Substitutions in a nanobody against TsaE

A binder at this site has to cover hydrophobic side chains while also accommodating the acidic residues and exposed backbone around them, since polar groups are costly to bury without a partner. The target is TsaE from Bacillota, a tRNA threonylcarbamoyladenosine biosynthesis protein, and the binder is a nanobody (VHH). All structures here are computed, and every verdict on binding is a prediction from the modelled interface, not a measurement.

Target sequence: MRTVRIRNERETGEFGRQLAEQLNPGDIVALVGDLGTGKTTLTRAIARGLGVTEPVTSPTFTIVKEYRSGRIPLFHFDVYRLKDGEELLETGAQEYFDAGGVCVIEWADQIAELLPDETKVIFISYGEQEGERICQCTF

Starting nanobody: EVQLVESGGGLVQPGRSLTLSCAASGSNSNLLDAGWYRQAPGKQRELVAAILNGGTAYADSVKGRFTISRDNAKNSIYLQMNSLRPEDTALYYCARFSSRNGGYPYWGQGTQVTVSS

This is the structural model for those sequences.
């Protein structure tokens, strides 16, 4: 368990690269934070750390998007529009949890009831200085 | 709609302990995704401890001293605060994370903790 202070986008990139080095097939990363805290920016940094070459965008309407160009398949979720975990189950997208890749889930609190206990959670909040973010990790 | 009620604040001497409680009520009021924030005078509100399902995280300033826990039967979360210091003095808020509230958590009214000799 650790806290990471991020002062700018370059440090987000470094943190995302370090996170990617720790990720293995089957890992789920849950990003929880208010609007504008940088969840998608961190997801892009993780994706680059995995070696993903295509542009990474939040799949707000499609729920999940696959990226297979890196060393591990990346399944990027945005569950903002879902009511709860039951709606995710109706789409079948939870099947990616067992598909041998890494799941990165933006707005993961919306589906908290479906997340395994071993989920790697990052709570992202604003810091005291302008541009600063605080990442508080369960791992 | 979720209602959050904090309790357990008070005046304590440095080195002592307090337990804060937060009870949730209302439809769909589970606390699987909740946390404790605090705000000292003149400072921004900071996340102190959070829980998502079974995972917990803490601010560096409270690690090893504070513990968040959840009791599903009572639909409540707790903050056990040990080895309290004067710098822990703040208004403590329970919050439930909710993306649908414009990206802002639902908040309680807060409970004051004052650590003074």
């Amino acid at each position: 368990m650790r806290t990471v202070r991020i002062r700018n986008e370059r440090e987000t990139g470094e943190f995302g690269r370090q996170l990617a080095e720790q990720l293995n097939p089957g890992d789920i990363v849950a990003l929880v934070g208010d609007l504008g805290t940088g969840k998608t920016t961190l997801t892009r940094a993780i994706a680059r750390g995995l070696g993903v070459t295509e542009p990474v965008t939040s799949p707000t309407f499609t729920i999940v998007k696959e990226y297979r160009s890196g060393r591990i398949p990346l399944f990027h979720f945005d569950v903002y529009r879902l009511k709860d975990g039951e709606e995710l189950l109706e789409t079948g997208a939870q099947e990616y949890f067992d598909a041998g890749g890494v799941c990165v889930i933006e707005w993961a609190d919306q589906i908290a009831e479906l997340l395994p206990d071993e989920t790697k959670v990052i709570f992202i909040s604003y810091g005291e200085q302008e541009g600063e973010r605080i990442c508080q990790c369960t791992f | 709609e979720v209602q959050l009620v904090e309790s357990g604040g008070g005046l304590v001497q440095p080195g002592r302990s307090l337990t804060l409680s937060c009870a949730a009520s209302g439809s769909n009021s589970n606390l699987l995704d909740a946390g404790w924030y605090r705000q000292a005078p003149g400072k921004q509100r900071e996340l102190v401890a959070a829980i998502l399902n079974g995972g917990t995280a803490y601010a560096d300033s409270v690690k090893g001293r504070f513990t968040i826990s959840r009791d599903n039967a009572k639909n409540s979360i707790y903050l056990q605060m040990n080895s309290l210091r004067p710098e822990d003095t703040a208004l403590y808020y329970c919050a439930r994370f909710s993306s649908r509230n414009g990206g802002y958590p639902y908040w309680g009214q807060g409970t004051q903790v004052t650590v003074s000799s």

Numbering runs sequentially along each chain, with no antibody scheme. At the start, the binder's A50, L52 and A57 in CDR2, F97 in CDR3 and framework L47 gather around target F123. Other CDR3 residues reach target D34, Y80 and W107, while CDR1 lies against target D109 and E113. Each variant is made from, and compared with, the best design so far, which I call the template.

1. G102→Y in CDR3 ranks far lower than the starting design. The glycine only grazes target L35, and with tyrosine there is no reliable binding pose, so there are no new contacts to interpret. The loop may lack room for a ring, or may need the backbone freedom of glycine.

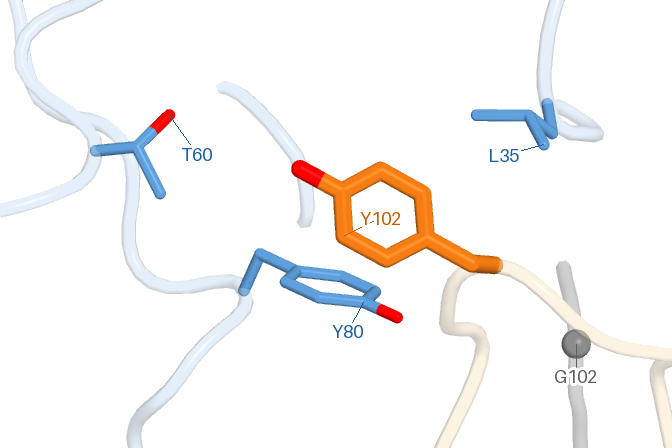
G102→Y, with the old residue in gray, the new side chain in orange and target L35, T60 and Y80 in blue. Only one of the repeated predictions is pictured each time, with dashes for its possible hydrogen bonds; the text follows the consensus of the predictions, so the two can differ.

2. G55→N in CDR2 makes the modelled interaction stronger. Where glycine merely brushes target T138, asparagine hydrogen bonds to the backbone of target P116 and rests against D117. A small neutral amide plausibly suits this loop because it can pair with backbone without bringing another negative charge near the aspartate. Binder N53 and S98 also gain hydrogen bonds, though binder Y58 loses one. N55 joins the template.

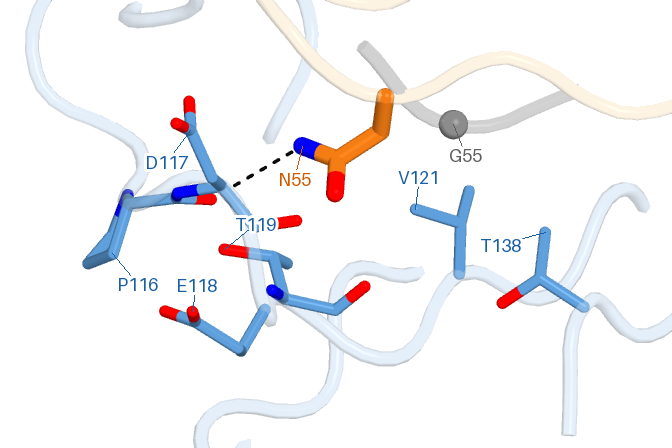
G55→N beside target P116, D117, T119 and T138.

3. S98→D in CDR3 is predicted to be strongly deleterious. The serine hydrogen bonds to target D34 and the backbone of G33, whereas the aspartate variant cannot be placed with confidence. Repulsion is a likely cause, as a hydroxyl gives way to a carboxylate right next to target D34.

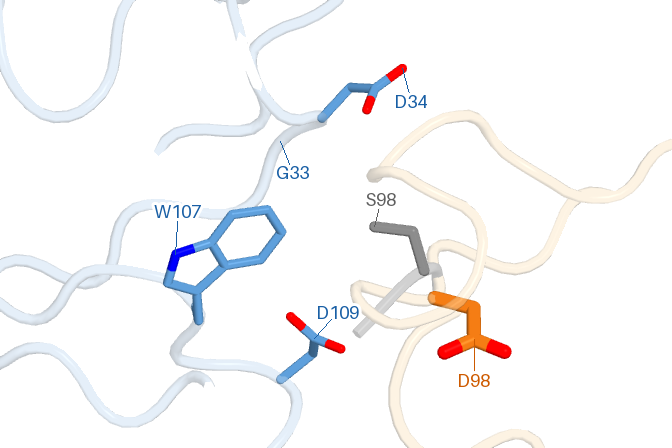
S98→D among target G33, D34, W107 and D109.

4. D33→Y in CDR1 comes out behind in the prediction. Tyrosine removes a close approach of like charges with target D109 and makes contact with target V32, D109, A112 and V121. However, binder F97 loses its packing on target V32 and D109, and binder S98 its bond to target D34. The new ring seems to compete for a surface that F97 already covers.

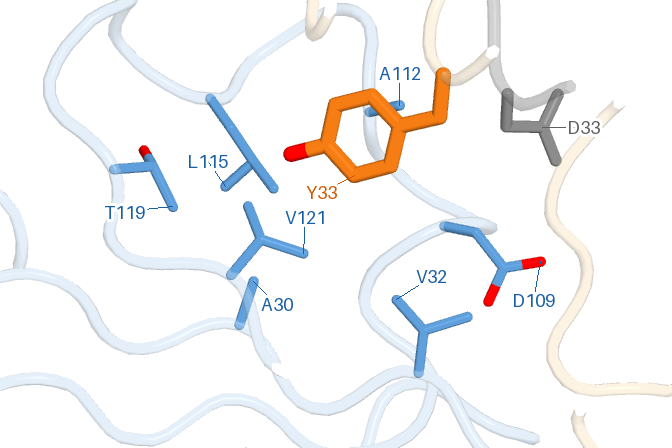
D33→Y with target V32, D109, A112 and V121.

5. S98→K is expected to reduce affinity. The serine's bonds to target G33 and D34 disappear, and lysine instead lies against target Q110, with a hydrogen bond from its own backbone to target D109. A positive charge looks attractive among these acids, but it finds no salt bridge, so there is probably little to offset the lost bonds.

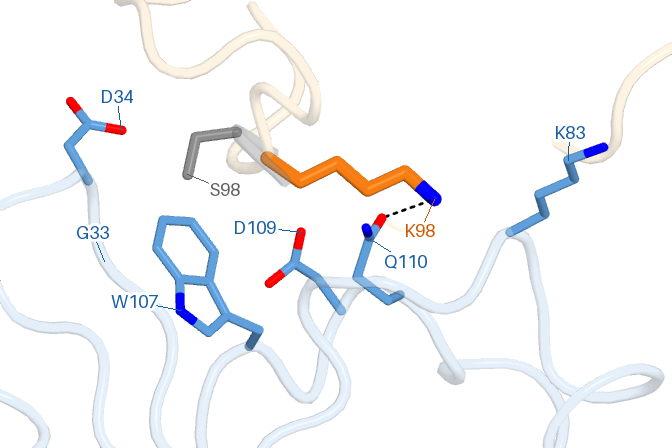
S98→K with target G33, D34, D109 and Q110.

6. With G102→L, the modelled interaction gets weaker. Glycine lightly touches target L35 and Y80, and leucine, for all its extra surface, only skims Y80. Nearby, binder S98 and S99 lose hydrogen bonds to target D34 and D109, respectively. Together with the tyrosine result, this suggests that bulk at 102 disturbs CDR3 for little return.

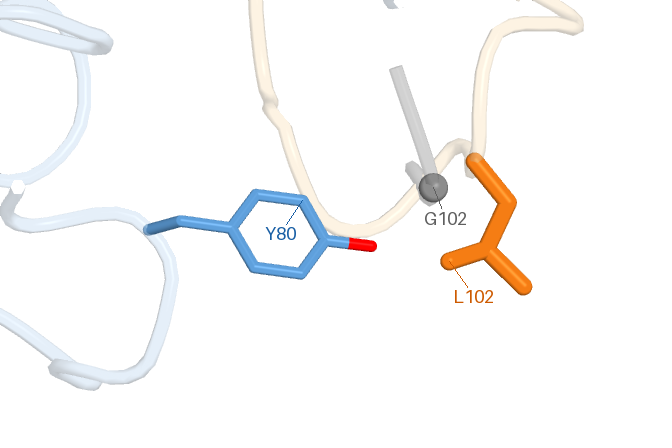
G102→L next to target Y80.

7. S99→A in CDR3 ranks far higher. Serine hydrogen bonds to target D109 and Q110. Alanine gives up the hydroxyl but keeps the backbone bond to D109, and it nestles against target W107, D109 and Q110. Further along the loop, the backbone of binder G102 gains a bond to target Y80, and binder Y104 meets target L35. The serine's bonds may not have repaid the cost of removing water from its hydroxyl, or the methyl may simply seat the loop better. The template now carries N55 and A99.

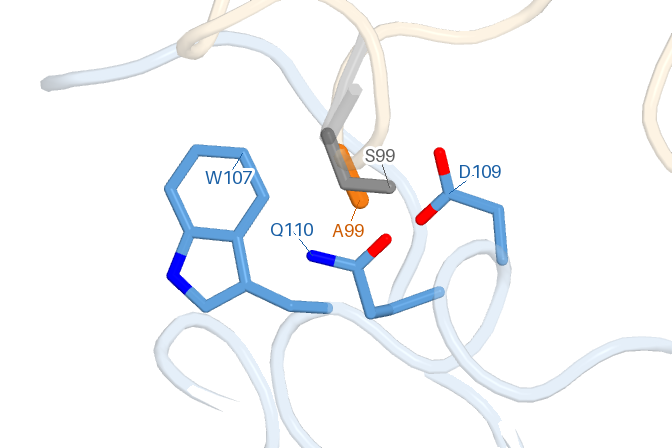
S99→A against target W107, D109 and Q110.

8. Y104→G in CDR3 falls far behind in the prediction. The tyrosine's packing on target L35 is gone, and glycine makes no lasting contact in its place. Binder CDR2 picks up some packing on target V121 and F123, evidently too little to compensate. Removing the ring probably both uncovers the leucine and loosens an already glycine-rich loop.

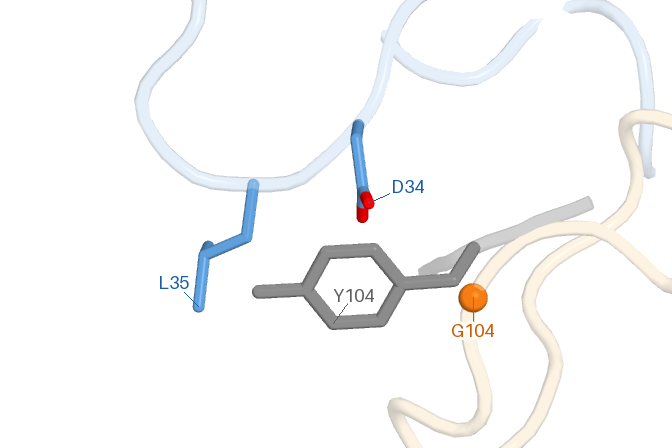
Y104→G near target D34 and L35.

9. F97→W + A99→L, both in CDR3, is expected to reduce affinity sharply. In the template, F97 sits on target V32, D109 and F123, and A99 fits against target W107. With both enlarged, no dependable pose emerges. Crowding is a reasonable guess, but the effects of the two substitutions cannot be separated.

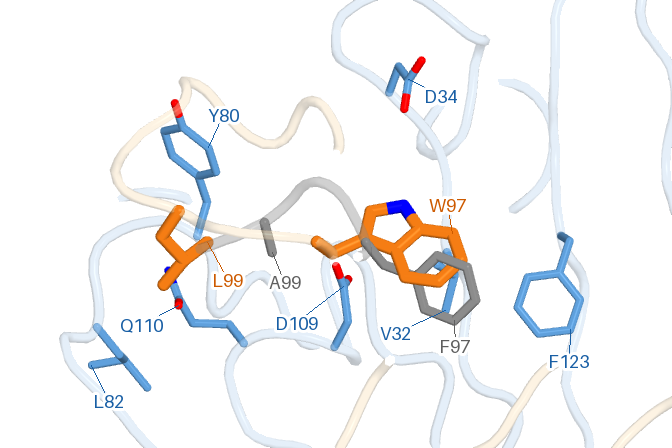
F97→W + A99→L laid onto the earlier design's pose, with target V32, Y80, D109, Q110 and F123.

10. D33→A makes the modelled interaction much weaker. Alanine still touches target D109 and removes the apparent charge conflict, yet binder S98 loses its bonds to target G33 and D34, and framework Q44 loses its bond to the backbone of target Y126. The aspartate might help position the binder's loops in this template, although its own contacts do not explain a drop this large.

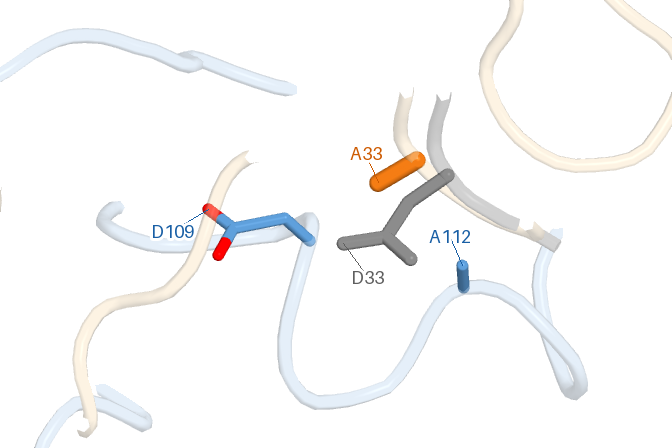
D33→A facing target D109 and A112.

11. N55→Y + F97→M ranks far below the template. The pair replaces the CDR2 amide that bonds to the backbone of target P116 and the CDR3 ring that covers target V32 and F123. The resulting pose is too uncertain to read. The bulk of tyrosine, the flexibility of methionine or both could be responsible.

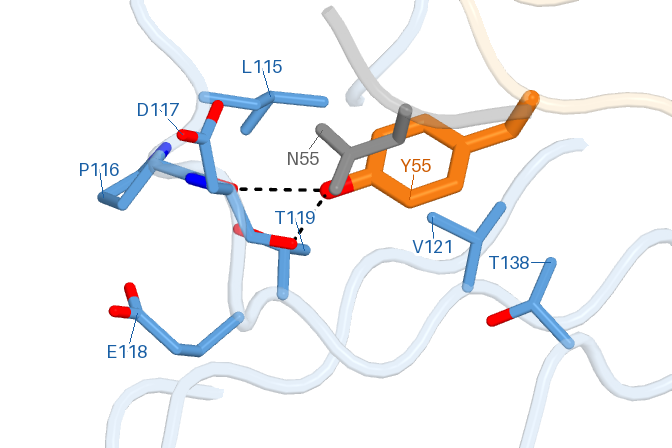
The N55→Y substitution with target P116, D117, V121 and T138.

12. For F97→Y, the prediction is strongly deleterious. The ring still contacts target V32, D109 and F123, but binder S98 loses its bonds to target G33 and D34, and binder Q44 its bond to target Y126. The added hydroxyl gains no hydrogen bond to the target, so fitting it into this largely nonpolar spot may strain the surrounding interface.

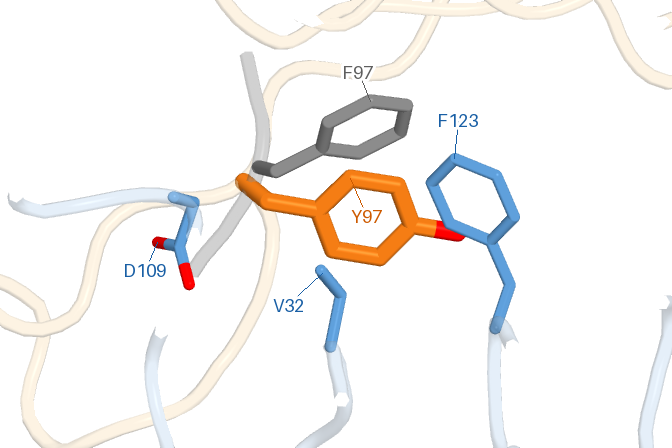
F97→Y amid target V32, D109 and F123.

13. D33→K + S98→N comes out far behind in the prediction. Lysine hydrogen bonds to the backbone of target D109 but forms no salt bridge with its carboxylate. Asparagine loses the serine's bonds to target G33, D34 and D109, leaving only a faint contact with D109. That loss is a plausible cause, but other substitutions at 33 rank lower on their own, so neither change can be singled out.

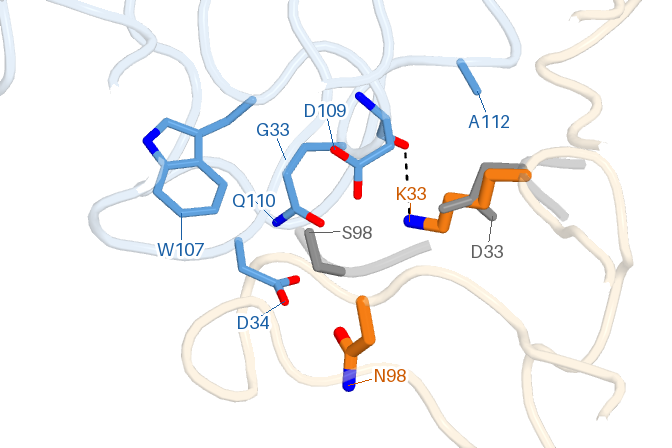
D33→K + S98→N with target G33, D34, D109 and A112.

14. With G103→F in CDR3, the modelled interaction becomes far weaker. Glycine makes a backbone-to-backbone hydrogen bond with target L35. Phenylalanine holds no consistent contact, and the binder shifts on the target, changing its framework contacts. The ring apparently cannot be accommodated while the two backbones stay paired.

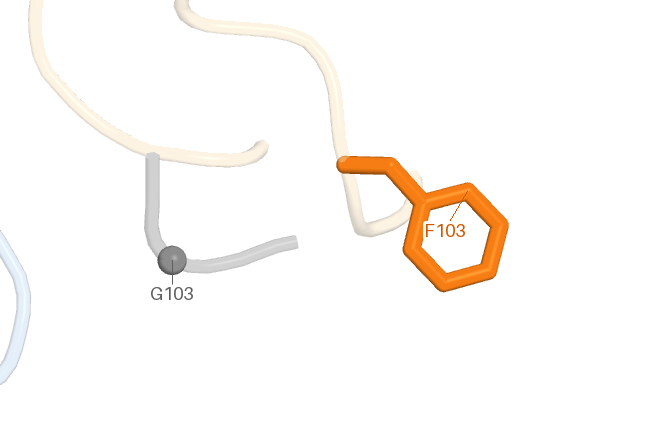
G103→F with the old binder laid onto the new pose and no target residue near enough to draw.

15. G103→A also ranks far lower. The backbone bond to target L35 again disappears, and alanine finds no stable contact. Since even a methyl group does this, the position probably depends on a backbone conformation or a closeness of approach that only glycine allows.

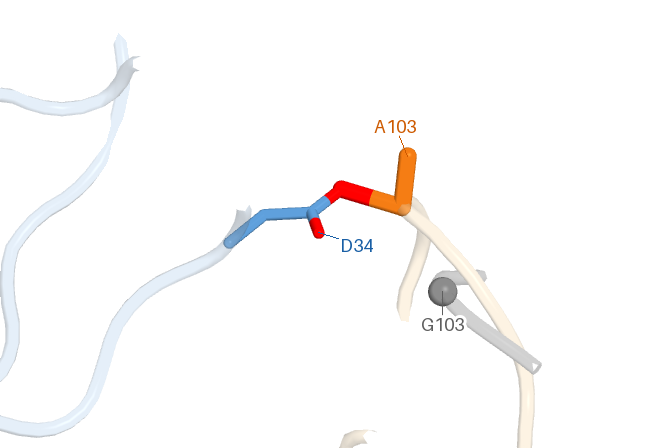
G103→A near target D34, with the old binder laid onto the new pose.

16. D33→A + G54→V is expected to enhance affinity. Alanine stays against target D109 without the like charge, while valine in CDR2 packs against target D117, which glycine hardly reached. Binder L32 gains contact with target A112, and framework Q44 trades its bond to target Y126 for one to E128. D33→A alone ranks far lower on this same template, so valine makes the difference when A33 is present, perhaps by steadying CDR2. Valine alone is untested, which leaves open whether alanine helps. Both enter the template.

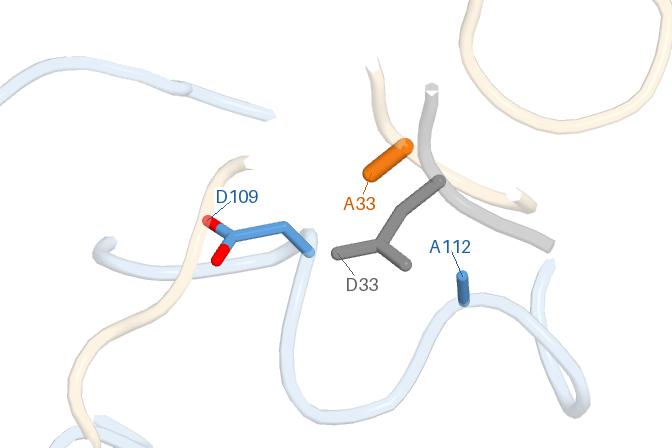
The D33→A substitution beside target D109 and A112.

17. V54→K is predicted to be about neutral. Lysine keeps the packing on target D117 and adds a salt bridge to it. The attraction may be cancelled by the cost of desolvating the charges and ordering a long side chain. The template keeps V54.

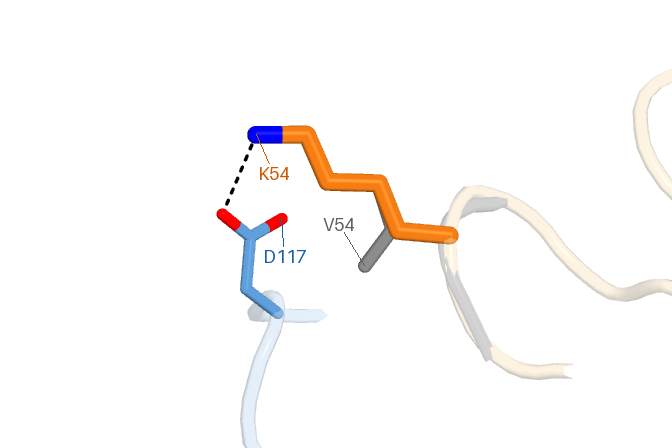
V54→K alongside target D117.

The best design overall is D33→A + G54→V + G55→N + S99→A, which ranks far above the start and has a confidently predicted interface.

Final nanobody: EVQLVESGGGLVQPGRSLTLSCAASGSNSNLLAAGWYRQAPGKQRELVAAILNVNTAYADSVKGRFTISRDNAKNSIYLQMNSLRPEDTALYYCARFSARNGGYPYWGQGTQVTVSS

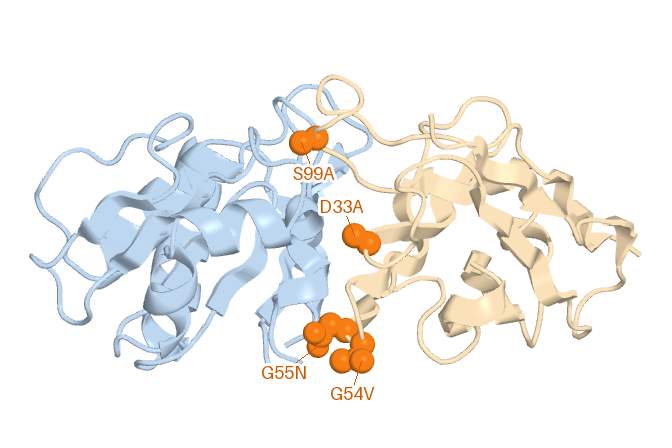
The whole final complex, with the target in pale blue, the binder in pale orange and the side chains that differ from the start as orange spheres.

For this target, the predictions favor a hydrophobic centre, with binder F97 on target V32 and F123, supported by binder A50, L52 and A57 around F123. Phenylalanine is preferred at 97, where even an added hydroxyl is costly. The rest of CDR3 does best with alanine at 99 against target W107, serine at 98, glycines at 102 and 103, and the Y104 ring on target L35. In CDR2, the favored residues are an asparagine at 55, which in the final model bonds to the backbone of target D117 and T119, and a side chain at 54 that packs against target D117, with valine and lysine doing about equally well.

The predictions disfavor either charge at binder 98, bulk at 102, side chains at 103 and tyrosine at 33, and they support alanine at 33 only in the company of the substitution at 54. Although the site is acidic, none of the lysine variants comes out ahead, so the models favor close fit and backbone hydrogen bonds over added positive charge.